# Edits to an antibody Fv directed at PRTRC system protein C

Target, PRTRC system protein C from Bacteroides: MALECTNLERVFKYKDTILSDPNPALSADEVLLFYSNHYPELTTSSIKSEISEEGKMVFTFQTTIGTKG

Starting Fv (numbered sequentially along each chain, with H: for heavy, L: for light and no prefix for target residues): VH: QVQLVQSGAEVKKPGSSVKVSCKASGGTFSFTADSWVRQAPGQGLEWMGGILFFFRVANYAQKFQGRVTITADESTSTAYMELSSLRSEDTAVYYCARRLIEGSSDGDHPVFFLDIWGQGTTVTVSS VL: QSALTQPASVSASPGQSITISCTGTSSDVGYSNYVSWYQQHPGKAPKLLIFDDSKRPSGVSHRFSGSKSGNTASLTISGLQAEDEADYYCSSDGPHGQYVFGTGTKVTVL

Structure prediction before any mutation:
Amino acid sequence: MALECTNLERVFKYKDTILSDPNPALSADEVLLFYSNHYPELTTSSIKSEISEEGKMVFTFQTTIGTKG
Amino acid sequence: QVQLVQSGAEVKKPGSSVKVSCKASGGTFSFTADSWVRQAPGQGLEWMGGILFFFRVANYAQKFQGRVTITADESTSTAYMELSSLRSEDTAVYYCARRLIEGSSDGDHPVFFLDIWGQGTTVTVSS
Amino acid sequence: QSALTQPASVSASPGQSITISCTGTSSDVGYSNYVSWYQQHPGKAPKLLIFDDSKRPSGVSHRFSGSKSGNTASLTISGLQAEDEADYYCSSDGPHGQYVFGTGTKVTVL
């Protein structure tokens, strides 16, 4: 049953920093919640997703405070 | 000050299971993670898996997938690791550790590390 | 194999400096993965020495320093003392919430 091509590696980013995946069972929103408990500036962030040139699912946390201007 | 206190040593027969507990005292695991690391006699450290307390989701090293179950009770700040189908090569010291996020205000990124370790639980598997 | 590669042993006299290497792939050790170092005395649980490649937690001697270049992290112990005789392990975050340890290095103080 396991389809080798169906499980994309996921990458989390905040600004220019790659964030470790705390657990693959968490949704991207749950990962954001996990990190926001230690870094409160992330609580206003939105999530952008895209597939990288390497074929990875990239989740970028974007704070609205840092993007307004 | 947080300390991790593990259950006592166990002697088991091959084919049986063992369940080791890890209780945080002087603090809590909330929004942190528990990891389990074992060390066979004369060997190095081997990560087995861990659990996020708040989300109650576990993650396992591939070597142990299917044989290990990690659970948590946030209300008692206790994590449990159960290893089934024991073999003699499972004889080891089993450690729990707190997996913590740390970052700094000067632009560093959050990282995980194991900051507090339990005392270890010796599991001996012999016929 | 998922373990990070370390030398099996390193020895030096008191007062000297030693460096322990920790090598993996770019998916294990690299600019996007962060390395920690642990000290383990015989019969004791490991103790965190370094996290985030180079940072010391409170209470760890400034004699311990960490660095990383490419796929290799390094732990340096300066001013070697008898109590530094122990096993040392590096570790890194892996993809999918994994965690991996190095093979371990026994440090002997001559």
């Amino acid at each position: 049953m396991a389809l080798e091509c169906t499980n994309l590696e996921r990458v989390f980013k905040y600004k220019d920093t790659i964030l470790s995946d705390p657990n693959p069972a968490l949704s991207a929103d749950e990962v954001l919640l996990f990190y926001s408990n230690h870094y409160p500036e992330l609580t206003t962030s939105s999530i952008k997703s895209e597939i990288s040139e390497e074929g990875k699912m990239v989740f970028t946390f974007q704070t609205t405070i840092g993007t307004k201007g | 000050q947080v300390q991790l206190v593990q259950s006592g040593a166990e002697v088991k027969k091959p084919g049986s299971s063992v369940k080791v507990s890890c209780k945080a005292s002087g603090g809590t695991f909330s929004f942190t993670a528990d990891s389990w690391v074992r060390q066979a006699p004369g060997q190095g450290l081997e990560w087995m898996g861990g659990i996020l307390f708040f989300f109650r989701v576990a993650n396992y090293a591939q070597k142990f997938q299917g044989r290990v179950t990690i659970t948590a009770d946030e209300s008692t700040s206790t994590a449990y690791m159960e290893l089934s189908s024991l073999r003699s090569e499972d004889t080891a010291v089993y450690y729990c550790a707190r997996r913590l996020i740390e970052g700094s205000s000067d632009g560093d990124h959050p990282v995980f590390f194991l900051d507090i370790w339990g005392q270890g639980t010796t599991v001996t598997v012999s016929s | 194999q998922s373990a990070l590669t370390q030398p099996a042993s390193v020895s030096a006299s008191p007062g000297q400096s030693i460096t322990i290497s920790c090598t993996g792939t770019s998916s294990d050790v690299g600019y996007s993965n962060y390395v920690s170092w642990y000290q383990q005395h015989p019969g004791k649980a490991p103790k965190l020495l370094i996290f985030d490649d180079s940072k010391r937690p409170s209470g760890v001697s400034h004699r311990f320093s960490g660095s990383k270049s490419g796929n290799t992290a390094s732990l340096t112990i300066s001013g070697l003392q008898a109590e530094d005789e122990a096993d040392y392990y590096c570790s890194s975050d892996g993809p999918h919430g994994q965690y991996v340890f190095g093979t371990g290095t026994k440090v002997t103080v001559l």

All structures and binding outcomes described here were predicted by computation, not measured.

## 1. Mutant H:T28S + H:F31D

Computed binding went up with H:T28S + H:F31D, both in CDR-H1, and this mutant replaced the starting design as the baseline. Position H:28 had no stable contact with the target as either threonine or serine. H:F31 had rested against N37, a contact the aspartate gave up. In CDR-H3, the backbones of H:D108 and H:H109 gained hydrogen bonds to Y39, while H:F112 lost contact with P22. The benefit may therefore have been indirect, and it could not be assigned to either edit.

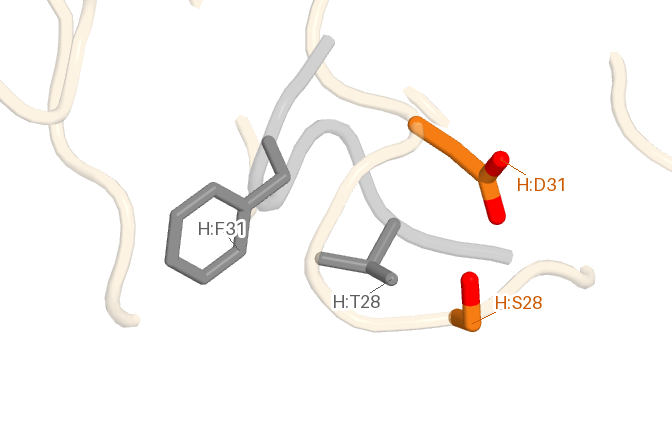
H:T28S + H:F31D, with the old binder laid onto the new pose, old side chains in gray and new ones in orange; target residues, blue in close-ups, are too distant to appear here. The close-ups each come from a single predicted structure, whose polar contacts are dashed; the text goes by what most predictions agree on, which may be fewer bonds.

## 2. Mutant H:P110T

H:P110T, in CDR-H3, was predicted to stabilize the complex and was carried forward. The proline had lain against L19, Y35 and Y39. Threonine instead formed a main-chain hydrogen bond with I18 and further hydrogen bonds with S20 and Y35. Proline lacks both a backbone NH and a hydroxyl, so supplying them probably let the loop pair with polar groups along this stretch of the target.

The backbone of H:D108 also switched from Y39 to the I18 backbone, H:H109 came against I18, and H:R99 gained a hydrogen bond to the P22 backbone. Packing was lost between H:V57 and N23 and between H:I101 and F34.

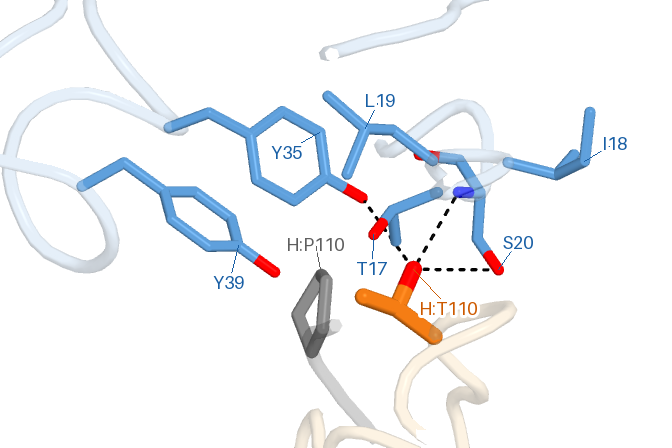
H:P110T beside target residues I18, L19, S20, Y35 and Y39.

## 3. Mutant H:L52I + H:R99Q

The predicted effect of H:L52I + H:R99Q was negative, and the baseline was kept. In CDR-H2, isoleucine touched P22, N23, L26 and F34 just as leucine had, and nearby H:F54 picked up L33. In CDR-H3, the shorter glutamine lost the arginine's hydrogen bond to the P22 backbone. That loss was a plausible cause, although a cost from the branching of isoleucine could not be excluded.

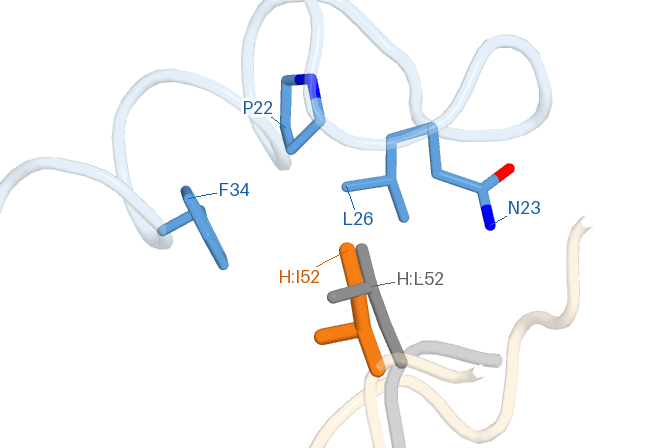
H:L52I among target residues P22, N23, L26 and F34.

## 4. Mutant H:F55M

The CDR-H2 mutant H:F55M was predicted to bind more weakly than the baseline and was dropped. Phenylalanine had covered L26 and the helical residues E30, L33 and F34. Methionine kept all of these except F34. A flexible hydrophobic chain thus appeared to be an incomplete substitute for a broad ring that could meet the target's own aromatic side chain.

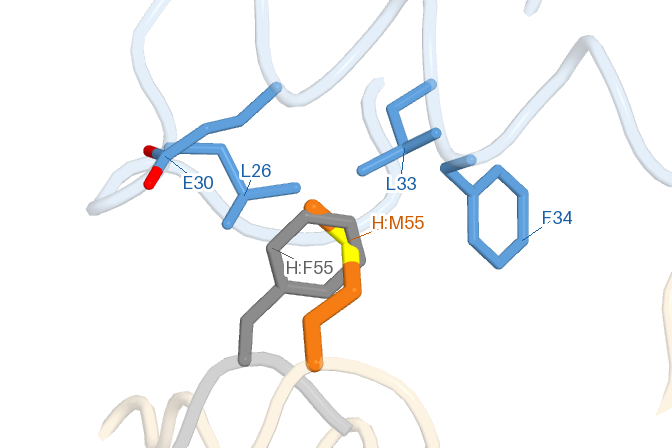
H:F55M with target residues L26, E30, L33 and F34.

## 5. Mutant H:D108N

Computed binding was essentially unchanged by H:D108N, in CDR-H3, so the baseline stood. Both residues made the same backbone-to-backbone hydrogen bond with I18. This contact did not involve the side chain, which probably explained why removing the negative charge mattered little.

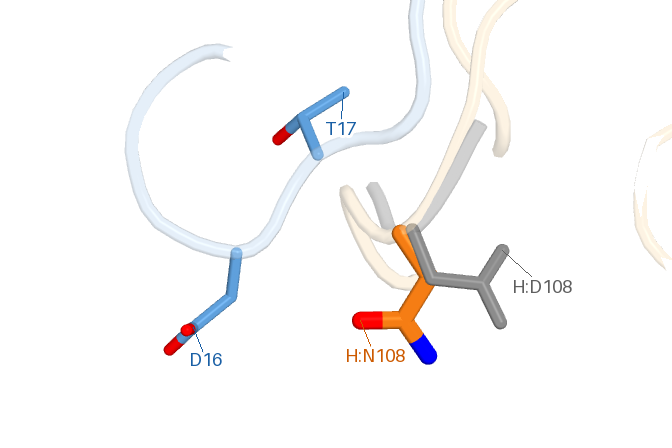
H:D108N near target residues D16 and T17.

## 6. Mutant H:V111R

H:V111R, in CDR-H3, was predicted to destabilize the complex greatly and was not retained. Valine had only grazed S20, whereas arginine hydrogen-bonded to the I18 backbone. However, H:R99 lost its bond to P22 and H:V57 came away from L26. N23 traded a hydrogen bond with the H:V57 backbone for one with H:A58, and the L:S26 backbone reached K56. These scattered changes suggested that fitting a long, charged side chain here disturbed the wider interface at a cost the new bonds did not repay.

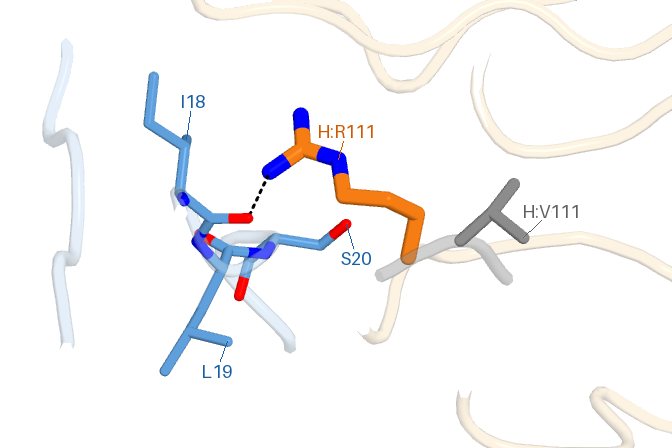
H:V111R alongside target residues I18, L19 and S20.

## 7. Mutant H:N59Q + H:D108H + H:F112S

H:N59Q + H:D108H + H:F112S was inferior to the baseline by the score and was set aside. In CDR-H2, H:Q59 stayed against P24 and hydrogen-bonded to the P22 backbone, which H:R99 released. H:H108 preserved the main-chain pairing with I18. Serine at H:112, in CDR-H3, kept none of the phenylalanine's contacts with S20, P22 and F34, and H:T110 lost its hydrogen bond to Y35. Removal of the ring was a likely contributor, but it was not tested alone.

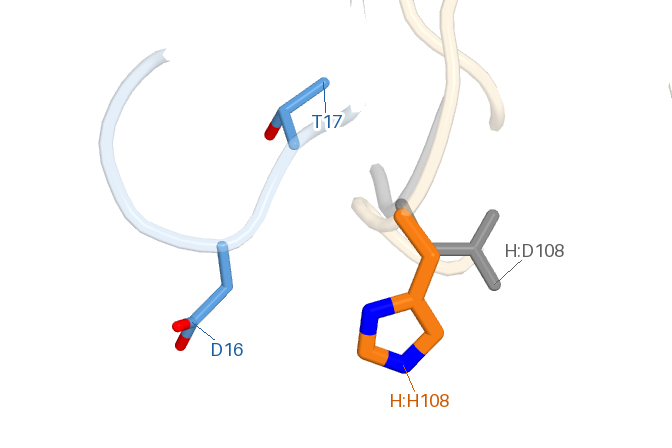
H:D108H near target residues D16 and T17.

## 8. Mutant H:A58L + H:R99W + H:F112I

Computed binding went down sharply with H:A58L + H:R99W + H:F112I, leaving the baseline in place. The mutant could not be positioned reliably on the target, so its contacts were unknown. In the baseline, H:A58 of CDR-H2 had just brushed N23, while H:R99 and H:F112 both engaged P22. Changing those CDR-H3 side chains together may have undermined the hold on this target loop.

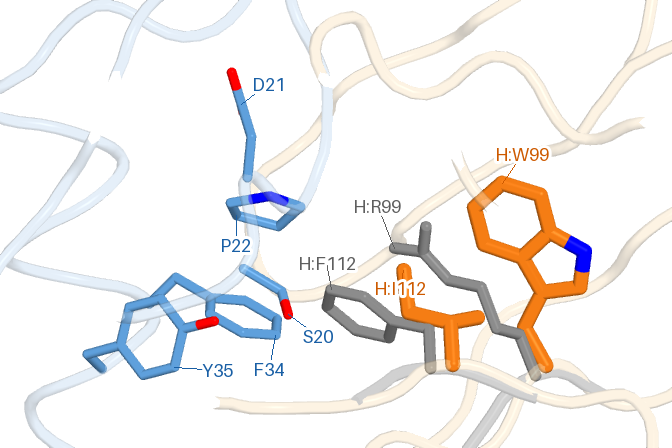
H:R99W + H:F112I, laid onto the baseline pose, with target residues S20, D21, P22, F34 and Y35.

## 9. Mutant H:F112Q + L:H96M

H:F112Q + L:H96M had a strongly negative predicted effect and was discarded. No dependable model of the complex emerged. L:H96, in CDR-L3, had made only marginal contact with P24, whereas H:F112 had sat against S20, P22 and F34. A polar amide would be expected to suit the proline and phenylalanine rings poorly, though the effects of the two edits were not separated.

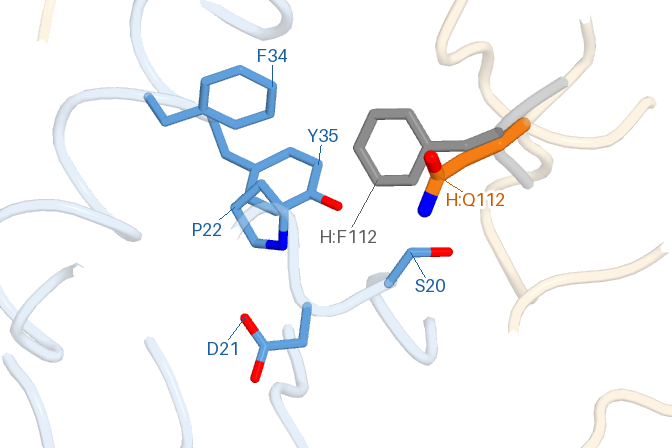
H:F112Q with target residues S20, D21, P22, F34 and Y35.

## 10. Mutant H:L52I + H:I101P

With H:L52I + H:I101P, the Fv was predicted to bind far more weakly, and neither edit was kept. Its placement was too uncertain to yield contacts. Beforehand, H:L52 had touched P22, N23, L26 and F34, and H:I101 had leaned on Y35. Proline restricts the backbone and may have distorted CDR-H3, but H:L52I, also present in mutant 3, could have shared the cost.

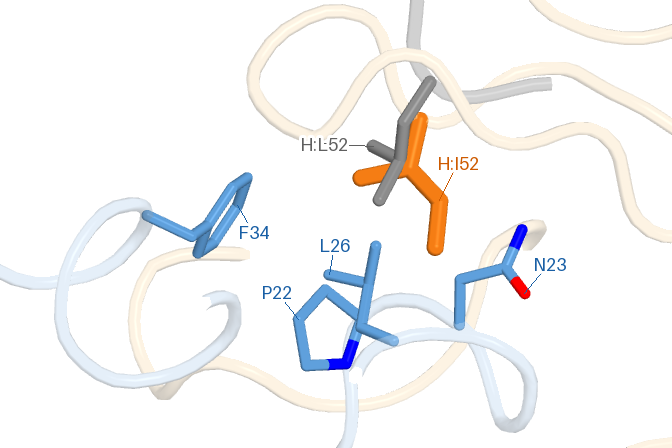
H:L52I, laid onto the baseline pose, with target residues P22, N23, L26 and F34.

## 11. Mutant H:L52W + H:F55L + H:T110H

By the score, H:L52W + H:F55L + H:T110H was far inferior, and the baseline was retained. The bound arrangement was unresolved, so only the old contacts offered clues. Tryptophan may have crowded the H:52 site between P22 and F34, and leucine removed the H:55 ring from the target helix. Histidine at H:110 lacked the hydroxyl that had bonded to S20 and Y35. Any of these could have contributed.

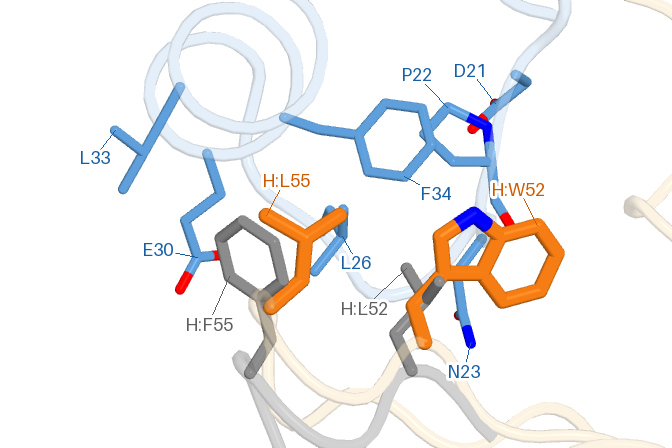
H:L52W + H:F55L, laid onto the baseline pose, with target residues including P22, L26, E30, L33 and F34.

## 12. Mutant H:L52M + H:G103T + H:D108R

H:L52M + H:G103T + H:D108R was predicted to bind more tightly and became the baseline. Methionine kept the leucine's contacts with P22, N23, L26 and F34, and arginine kept the backbone pairing with I18. At H:103, in CDR-H3, glycine had made no lasting contact, whereas threonine hydrogen-bonded to H38 and Y39. In addition, H:I101 regained F34 and H:T110 settled against L19 and Y39. The new hydroxyl and the added packing offered a reasonable explanation, but no single edit could be credited.

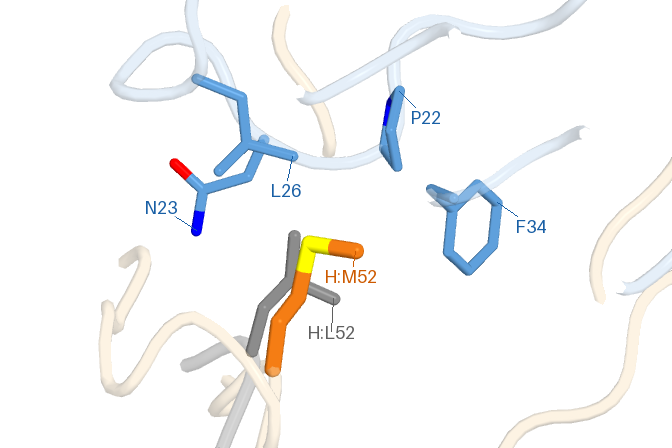
H:L52M among target residues P22, N23, L26 and F34.

## 13. Mutant H:F54M + H:F55L + L:Y31D

H:F54M + H:F55L + L:Y31D was predicted to destabilize the complex markedly and was not adopted. In CDR-H2, H:M54 kept L33 and added N37, but H:L55 no longer reached F34. In CDR-L1, aspartate lost the tyrosine's faint contact with S20 and D21, and its charge may have been unfavorable near D21. The hydrogen bonds from H:R99 to P22 and from H:T103 to H38 also disappeared, as did the contact of H:N59 with P24, so the penalty may have had several sources.

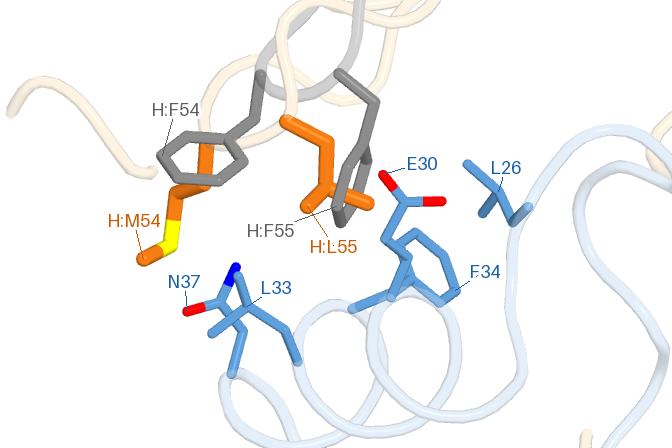
H:F54M + H:F55L with target residues L26, E30, L33, F34 and N37.

## 14. Mutant H:F55L + H:R108Y + L:H96Q

Computed binding went down steeply for H:F55L + H:R108Y + L:H96Q, and the baseline remained. H:Y108 maintained the backbone bond with I18, and L:Q96 still touched P24. Leucine at H:55, however, retained only L26 and withdrew from E30, L33 and F34. H:M52 also lost N23, and H:I101 lost F34. The contacts pointed to H:F55L as the main liability without isolating it.

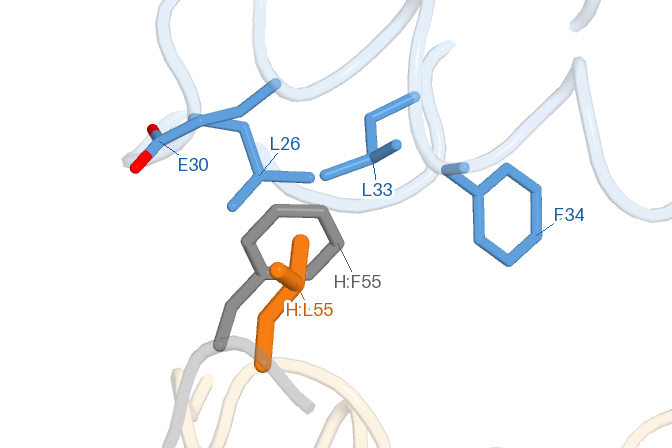
H:F55L with target residues L26, E30, L33 and F34.

## 15. Mutant H:F55I

The predicted effect of H:F55I alone was strongly negative, and the edit was rejected. Isoleucine touched L26 but not E30, L33 or F34, and H:I101 again parted from F34. Together with H:F55M, this suggested that hydrophobicity was insufficient here without the reach and flat face of the ring.

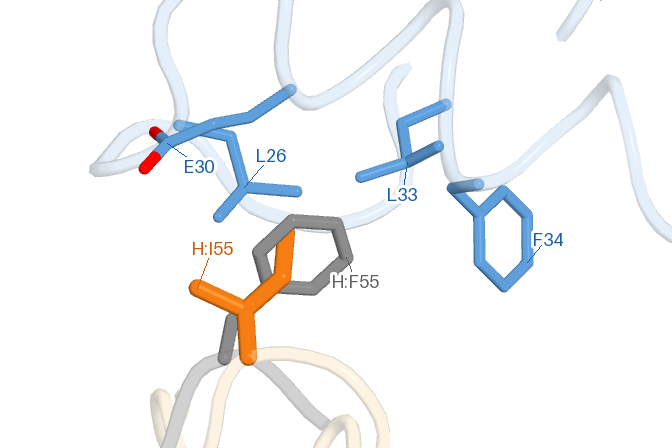
H:F55I with target residues L26, E30, L33 and F34.

## Final design and what the predictions favored

Mutant 12 was the best design overall. It carried H:T28S + H:F31D + H:L52M + H:G103T + H:D108R + H:P110T with an unchanged light chain, and was predicted to bind far more tightly than the starting Fv. Its interface was modelled with moderate confidence.

Final Fv: VH: QVQLVQSGAEVKKPGSSVKVSCKASGGSFSDTADSWVRQAPGQGLEWMGGIMFFFRVANYAQKFQGRVTITADESTSTAYMELSSLRSEDTAVYYCARRLIETSSDGRHTVFFLDIWGQGTTVTVSS VL: QSALTQPASVSASPGQSITISCTGTSSDVGYSNYVSWYQQHPGKAPKLLIFDDSKRPSGVSHRFSGSKSGNTASLTISGLQAEDEADYYCSSDGPHGQYVFGTGTKVTVL

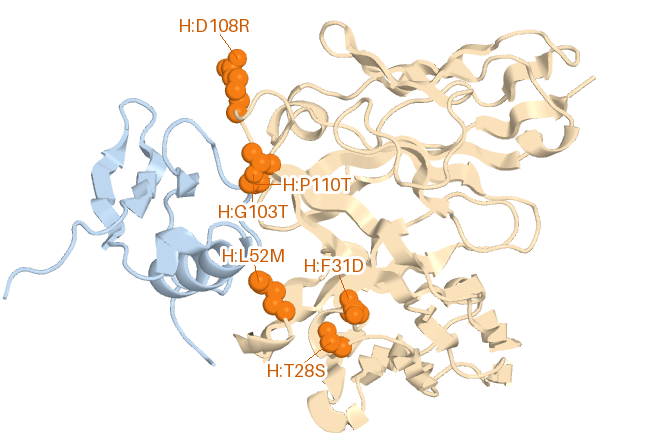
The whole final complex, with the target in pale blue, the binder in pale orange and side chains that differ from the start as orange spheres.

The predictions favored hydrophobic cover for the target surface around P22, L26, L33 and F34. Phenylalanine at H:55 had the clearest support. Phenylalanine at H:112, methionine or leucine at H:52 and isoleucine at H:101 completed the cluster, although these positions were changed only in combined edits.

Around this cluster, the predictions favored well-placed hydrogen bonds. Threonine at H:110 paired with I18, S20 and Y35 and was beneficial on its own. Threonine at H:103 reached H38 and Y39, arginine at H:99 held the P22 backbone, and the unedited L:D93 and L:G97 bonded to S20 and D21, respectively. H:108 kept its backbone bond to I18 with varied side chains.

The predictions argued against non-aromatic replacements at H:55, a return to proline at H:110 and a bulky, charged residue such as arginine at H:111. With less certainty, they also disfavored removing the H:112 ring, replacing H:R99 or placing proline at H:101.